The target was a DUF3806 domain-containing protein from Bordetella, possibly a single domain of a longer chain. Its binding site combined helical surface with neighbouring loops and strands, and the binder was a nanobody.

Target sequence: MDPKIEALSPAEQQLLDDQFAHADELVQSHTRKPLDGSHEDLVALQRLLDTKTIEPEAQYTLESLGVAFGRVFTKQFPAYHWCMVEDEFGRDPAVQYKQTSLLVFPSQMLLKRVEERTPFTVPGLYEEMRIQLDDIRNEHFPGE

Starting nanobody: EVQLVESGGGLVQAGGSLRLSCVASGISPSSWYMAWYRQPPGNERDWVATIANWYKAVADSVKGRFTVSRDNAKNTLYLQMNSLEPEDTATYYCWDYRSDIWGQGTLVTVSS

Modelled complex:
Amino acid sequence: MDPKIEALSPAEQQLLDDQFAHADELVQSHTRKPLDGSHEDLVALQRLLDTKTIEPEAQYTLESLGVAFGRVFTKQFPAYHWCMVEDEFGRDPAVQYKQTSLLVFPSQMLLKRVEERTPFTVPGLYEEMRIQLDDIRNEHFPGE
Amino acid sequence: EVQLVESGGGLVQAGGSLRLSCVASGISPSSWYMAWYRQPPGNERDWVATIANWYKAVADSVKGRFTVSRDNAKNTLYLQMNSLEPEDTATYYCWDYRSDIWGQGTLVTVSS
Repeated sequence: MDPKIEALSPAEQQLLDDQFAHADELVQSHTRKPLDGSHEDLVALQRLLDTKTIEPEAQYTLESLGVAFGRVFTKQFPAYHWCMVEDEFGRDPAVQYKQTSLLVFPSQMLLKRVEERTPFTVPGLYEEMRIQLDDIRNEHFPGE
Repeated sequence: EVQLVESGGGLVQAGGSLRLSCVASGISPSSWYMAWYRQPPGNERDWVATIANWYKAVADSVKGRFTVSRDNAKNTLYLQMNSLEPEDTATYYCWDYRSDIWGQGTLVTVSS
């Protein structure tokens, strides 16, 4: 089966909107400030994680925080946009650089690190992501 | 220390499929930053695909035909190659960006 990069269906867009709303609600309950897509959201997500009230097994919640993390990125870098990626391993939301094969999976970024108990900060992870994406873009997608 | 072992290469006819595996040890799942490269006979190594914990990309020449993925439970990186063409004939290597360690390579031959 050939891999496919597709636009979000209306139902898929609604699912992402619901995940963002879930993250926003949790952040507001702890910080009393709504998510707005600015870099301040990264600090808010960090504060929420620091409360230790989110179980490592809370997959939907951790994925939703990843969606909120991804929105900061797409707002800062409009050349990236949400899409669906379908291949033989499943169908997952992603963020695509223009029309290239460069795909980012923000829903899994926080989940994976929490599951593995890897030390990180949310702002630090964002900066690491930005640097690595700049590197691969410059090296392998220079005409884009 | 990092060790990478590729497998899954072989002879296949044009239009066929193969899945390459790269078993990785000494790499934390949260630190994955790996690539597939290929070296056609008599040519330099060409980038094929990159996969990190949170992103992946493939070369334009294989877009729509190749998929890179991983299985953390098995510490294995995969390259799924579909719709193979004779121009895909090469020795395929996995590579770890962080350690700069290469695997031994696995030969893929695509006959017309």

Residues were numbered sequentially along each chain, without an antibody numbering scheme. The site took in the target's loop from Gln99 to Phe105, helical residues between Met109 and His140, and a patch around Asp87. All structures and outcomes here were computed predictions, with no experimental check. Each mutant carried one or two swaps in the nanobody and was compared with the parent, meaning the best design so far.

The first mutant, p.Pro29Ile + p.Lys56Thr, was predicted to be deleterious. In CDR1, isoleucine lost proline's contact with target Glu116. In CDR2, threonine kept the backbone hydrogen bond to target Leu103 but gave up lysine's salt bridge to Asp87 and its packing against Leu103 and Phe105. Either swap could have been responsible.

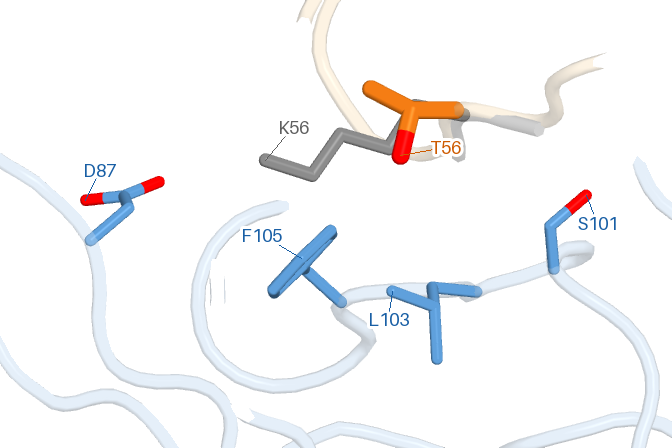
The p.Lys56Thr swap near Asp87, Leu103 and Phe105, with the old side chain gray, the new one orange and target residues blue. These views use one predicted model apiece and draw its polar contacts as dashes; some don't hold up in repeat predictions, and the text doesn't count them.

With p.Asn53Gly + p.Arg98Tyr, the nanobody was less likely to bind, by the model. Glycine removed a marginal CDR2 contact with target Lys112. In CDR3, uncharged tyrosine could not sustain arginine's salt bridge to target Glu128 and only grazed Gln132. The two effects could not be separated.

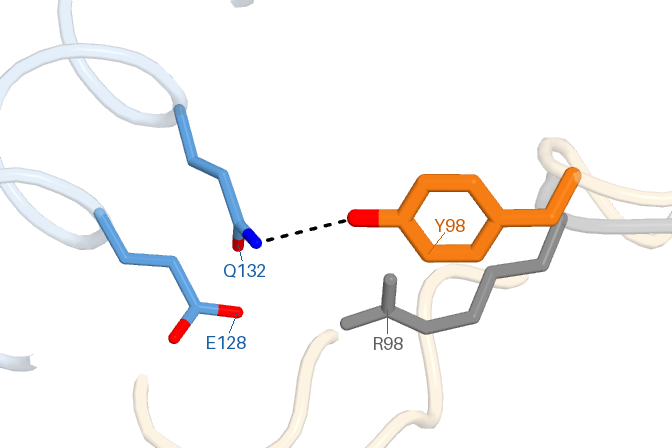
The p.Arg98Tyr swap beside target Glu128 and Gln132.

The pair p.Ala52Pro + p.Tyr55Trp was predicted to be strongly deleterious. In the parent's CDR2, Ala52 brushed target Gln132, while Tyr55 lay against a hydrophobic patch of Leu102, Val104, Leu133 and Ile136. The mutant could not be placed reliably. Proline may have distorted the loop, or tryptophan may have crowded the patch.

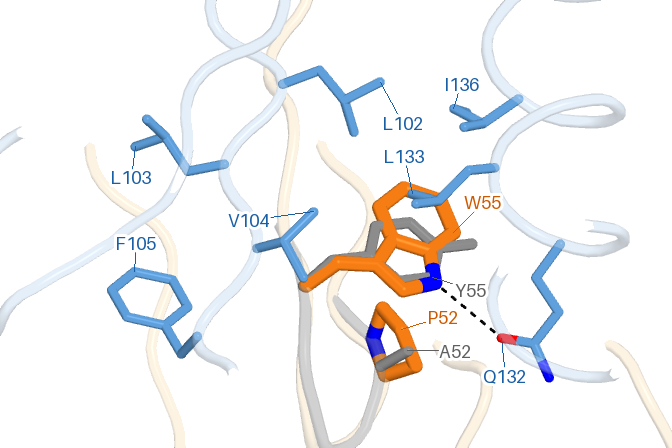
The p.Ala52Pro + p.Tyr55Trp swaps with target Leu102, Val104, Gln132, Leu133 and Ile136.

The model rated p.Tyr33Arg + p.Ala57Gln much less likely to bind. Tyr33 in CDR1 had rested on target Gln132, and Ala57 in CDR2 on Leu102 and Phe141. No dependable complex emerged. A new charge at 33 or a longer, polar side chain at 57 could each have upset the fit.

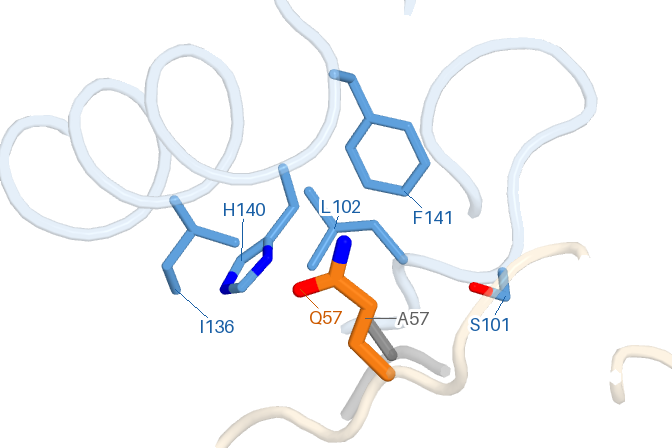
The p.Ala57Gln swap near target Leu102, Ile136 and Phe141.

The single CDR2 swap p.Val58Leu was predicted to be neutral. The hydrogen bond to target Ser101 came from the nanobody's backbone and survived. Leucine added some packing against that serine, to no evident advantage, so the parent was retained.

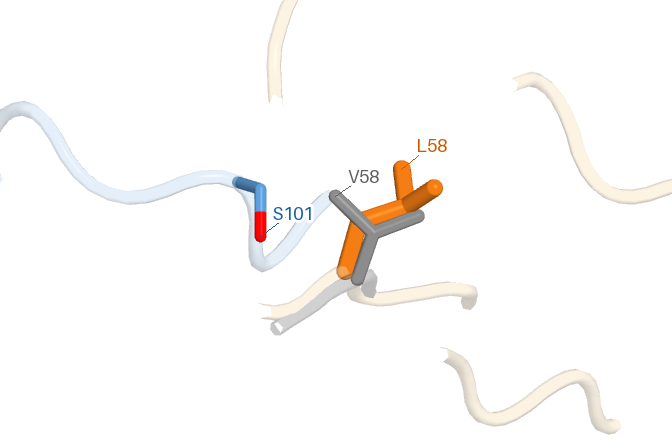
The p.Val58Leu swap beside target Ser101.

For p.Tyr55Arg, the prediction was strongly deleterious. Tyrosine's ring had covered target Leu102, Val104, Leu133 and Ile136, whereas the arginine mutant had no trustworthy binding arrangement. Burying a charge among nonpolar side chains is costly, which probably explained the result.

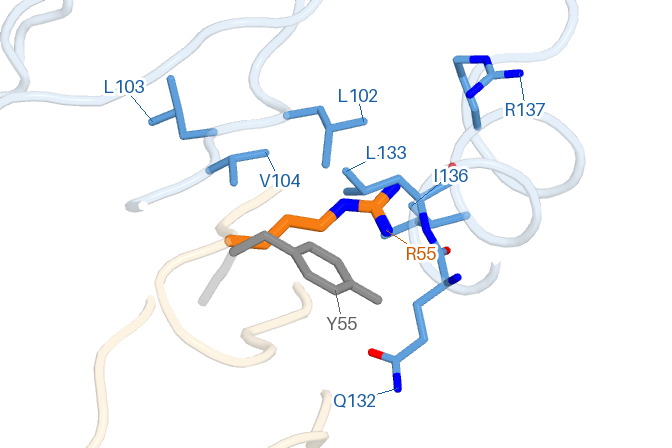
The p.Tyr55Arg mutant laid onto the parent's pose, near target Leu102, Val104, Leu133, Ile136 and Arg137.

The mutant p.Tyr55Glu + p.Ala57Leu was far less likely to bind, by the model, and its position on the target was uncertain. Glutamate presumably suited the hydrophobic patch no better than arginine had. However, leucine may also have been too bulky for alanine's place against target Leu102 and Phe141.

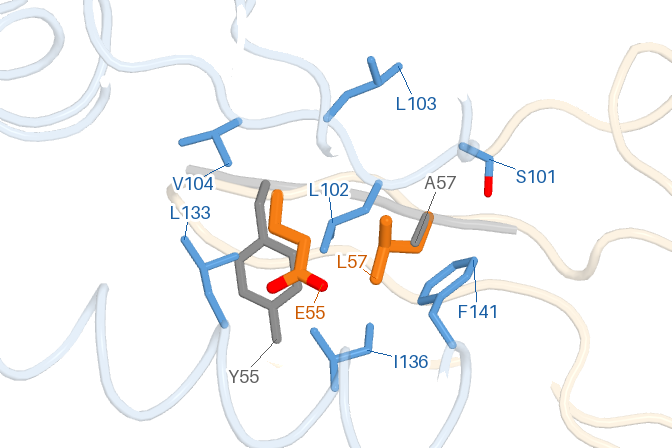
The p.Tyr55Glu + p.Ala57Leu mutant laid onto the parent's pose, near target Leu102, Val104, Ile136 and Phe141.

In CDR3, p.Tyr97Lys was predicted to be strongly beneficial, and this mutant became the parent. Tyrosine had only skimmed target His140, and lysine made no persistent contact, so the contacts did not explain the gain. Long-range attraction to acidic target residues was one untested possibility.

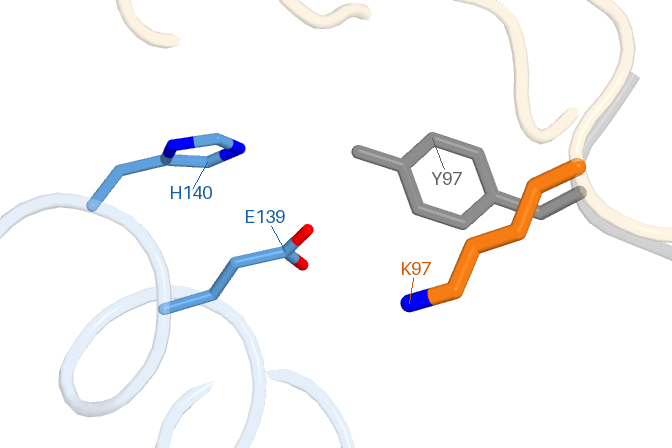
The p.Tyr97Lys swap near target Glu139 and His140.

On this parent, p.Val58Ile was predicted to be deleterious. The backbone hydrogen bond to target Ser101 remained, and the nanobody's Arg98 regained a salt bridge to Glu128 that the new parent lacked. Neither observation accounted for the decline.

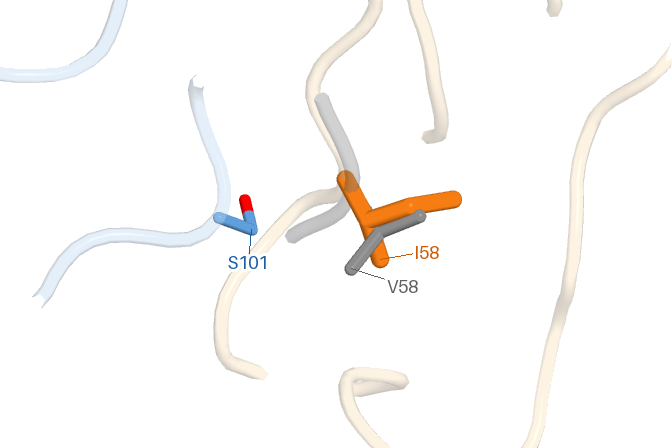
The p.Val58Ile swap next to target Ser101.

The CDR1 swap p.Ser30Ala left the nanobody about as likely to bind, by the model. Alanine still touched target Thr118, although the backbone hydrogen bond to Glu116 disappeared. That bond seemed to contribute little, and the parent stayed unchanged.

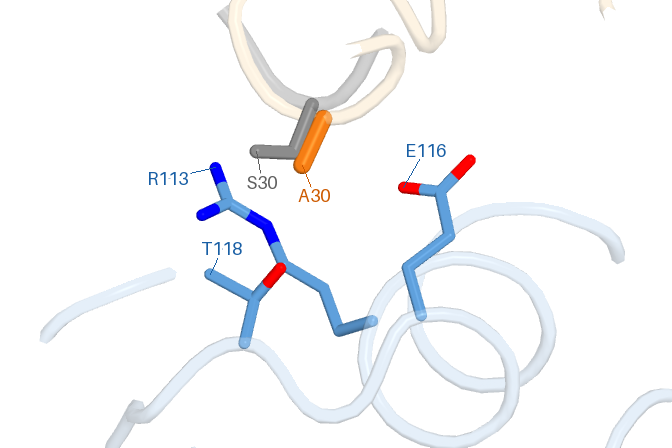
The p.Ser30Ala swap with target Arg113, Glu116 and Thr118.

A deleterious effect was predicted for p.Lys56Met. Methionine, similar in shape to lysine but uncharged, preserved the backbone hydrogen bond to target Leu103 and the packing on Phe105. Only the salt bridge to Asp87 was lost, suggesting that the charge mattered. The earlier threonine mutant fitted this reading too.

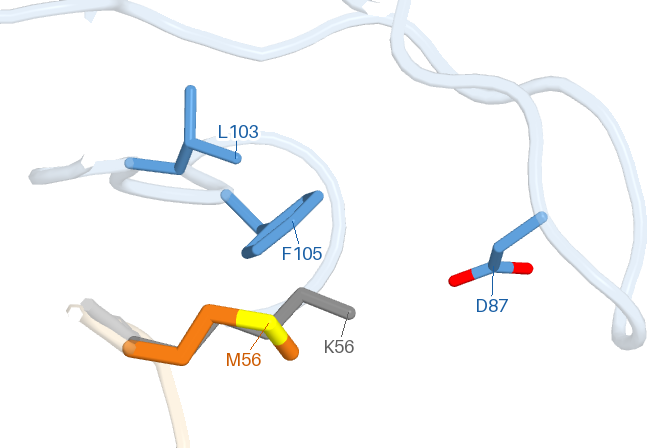
The p.Lys56Met swap near target Asp87, Leu103 and Phe105.

Together, p.Asn53Ser + p.Trp54Phe made binding more likely, by the model, and both CDR2 swaps were carried forward. Serine formed a hydrogen bond to target Arg113, where asparagine had no lasting partner. Phenylalanine kept tryptophan's backbone hydrogen bond to Phe105 and its packing on Met109, Met129 and Gln132, while also reaching Leu133. The nanobody's Arg98 again paired with target Glu128. The smaller ring may have seated better, but neither swap was tested alone.

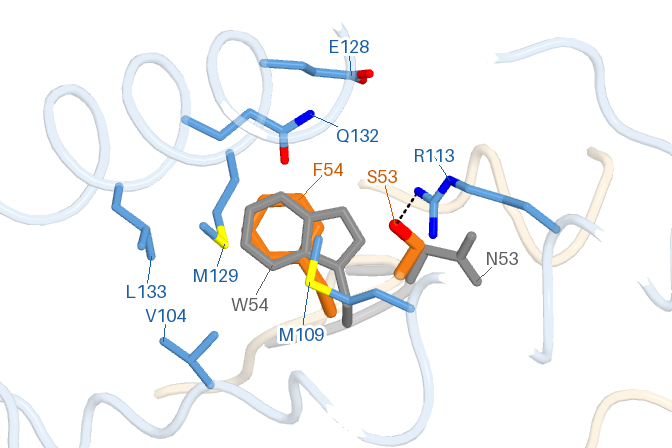
The p.Asn53Ser + p.Trp54Phe swaps among target Met109, Arg113, Met129, Gln132 and Leu133.

Next, p.Tyr33Ile was predicted to be beneficial and joined the parent. Isoleucine packed against target Gln132 as tyrosine had, and the nanobody's Tyr55 now reached that glutamine too. Meanwhile, its Ser30 lost contact with target Thr118, and its Arg98 lost the salt bridge. The more compact side chain perhaps let CDR2 settle closer to the helix.

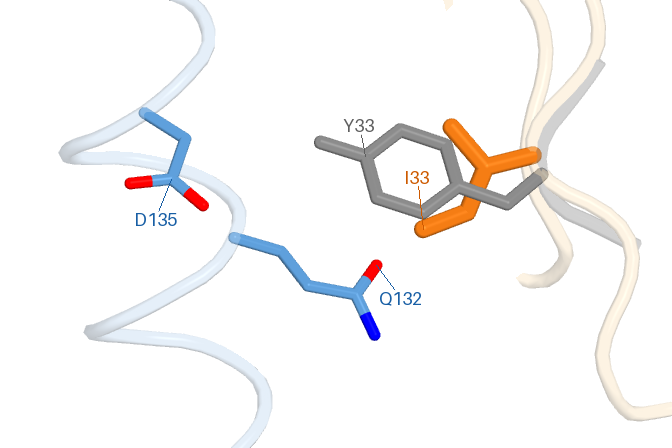
The p.Tyr33Ile swap beside target Gln132 and Asp135.

The prediction for p.Arg98Leu was neutral. By then, arginine made only glancing contact with target Glu128 and Gln132, so little was forfeited when leucine made none. The nanobody's Ser30 returned to target Thr118, but the swap was not kept.

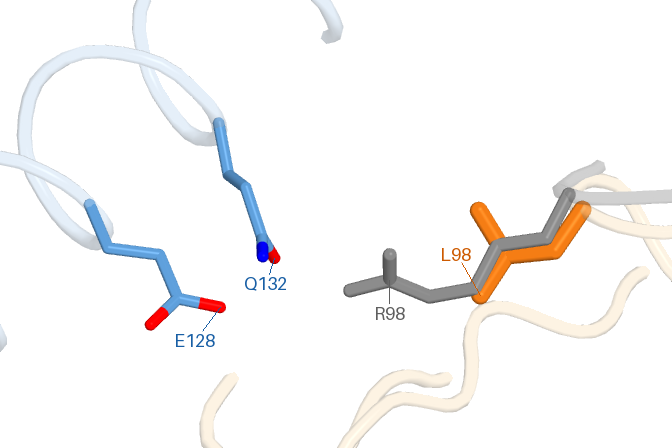
The p.Arg98Leu swap near target Glu128 and Gln132.

The mutant p.Arg98Gly was about as likely to bind as the parent, by the model, and was set aside. Glycine likewise lost the faint contacts with target Glu128 and Gln132. Tolerance of both leucine and glycine implied that this side chain contributed little in this parent.

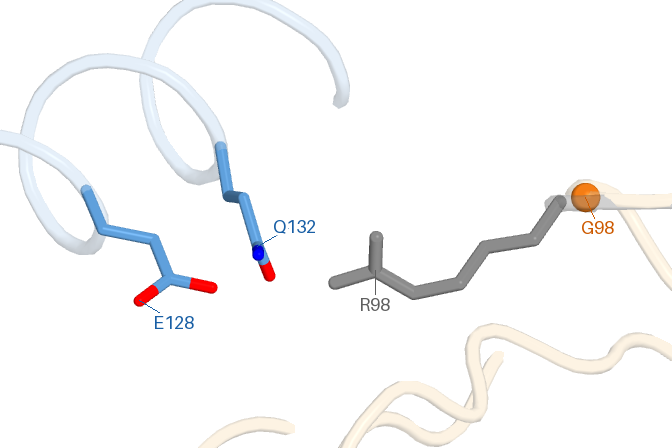
The p.Arg98Gly swap with target Glu128 and Gln132.

Tried alone, p.Tyr55Trp was predicted to be neutral and was not adopted. Tryptophan covered the same target residues as tyrosine and added a hydrogen bond to Gln132. Elsewhere, the nanobody gained contacts with target Lys112, Glu116 and Thr118, but its Thr50 left Ile136 and its Phe54 left Leu133. These gains and losses apparently balanced. The result cast suspicion on proline in the earlier p.Ala52Pro + p.Tyr55Trp mutant, although the parent had since changed.

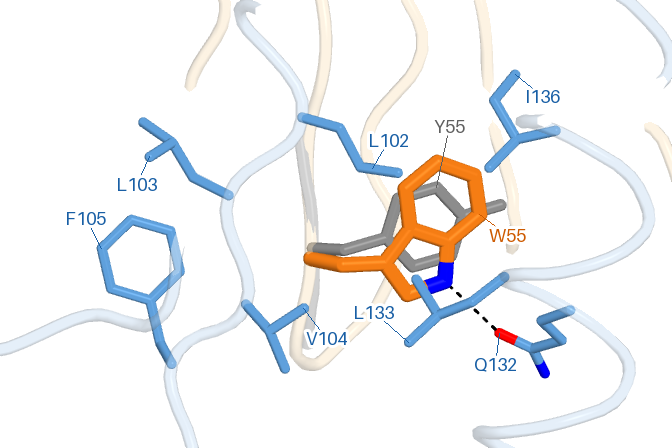
The p.Tyr55Trp swap against target Leu102, Val104, Gln132, Leu133 and Ile136.

With p.Phe54Arg, the model found binding less likely. Arginine still lay against target Met109 and Met129 and reached Leu125, but it lost Gln132, Leu133 and the backbone hydrogen bond to Phe105. It also brought positive charge close to target Arg113, and the nanobody's Tyr55 slipped off Val104. Repulsion and poorer packing plausibly both contributed.

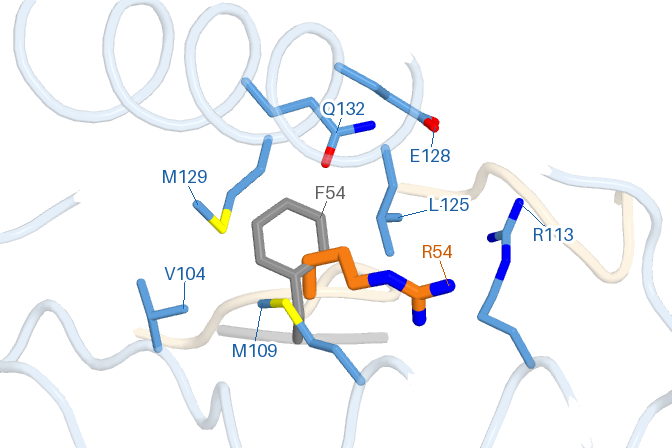
The p.Phe54Arg swap near target Met109, Arg113, Leu125 and Met129.

The best design overall therefore carried p.Tyr33Ile + p.Asn53Ser + p.Trp54Phe + p.Tyr97Lys. By the model, it was far more likely to bind than the starting nanobody, and its interface was confidently predicted.

Final nanobody: EVQLVESGGGLVQAGGSLRLSCVASGISPSSWIMAWYRQPPGNERDWVATIASFYKAVADSVKGRFTVSRDNAKNTLYLQMNSLEPEDTATYYCWDKRSDIWGQGTLVTVSS

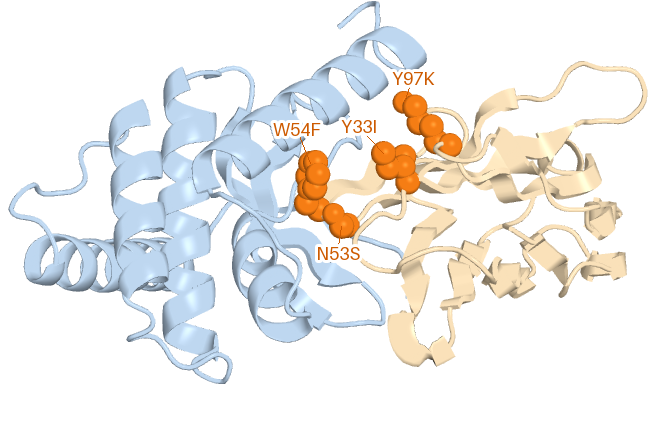
The final complex, with the target pale blue, the nanobody pale orange and side chains that differ from the start as orange spheres.

The predictions favored an interface centred on CDR2, with backbone hydrogen bonds from nanobody positions 54, 56 and 58 to target Phe105, Leu103 and Ser101. They favored aromatic rings on the hydrophobic surface: phenylalanine at 54 against Met109, Met129 and Leu133, and tyrosine or tryptophan at 55 against Leu102, Val104 and Ile136. Lysine suited 56, opposite target Asp87, and isoleucine suited 33, against Gln132. Serine at 53 reached target Arg113, though its own contribution was unresolved, and lysine at 97 was strongly preferred to tyrosine without a direct contact. The nanobody's Trp47 and Ala57 supplied further packing around target Phe141, while positions 30 and 98 tolerated change in the parents where they were swapped alone.

The predictions argued against arginine at nanobody position 54 or 55, loss of the positive charge at 56, and isoleucine at 58. Arginine at 33, proline at 52, glutamate at 55 and larger side chains at 57 also warranted caution, although each had fared badly only alongside another swap.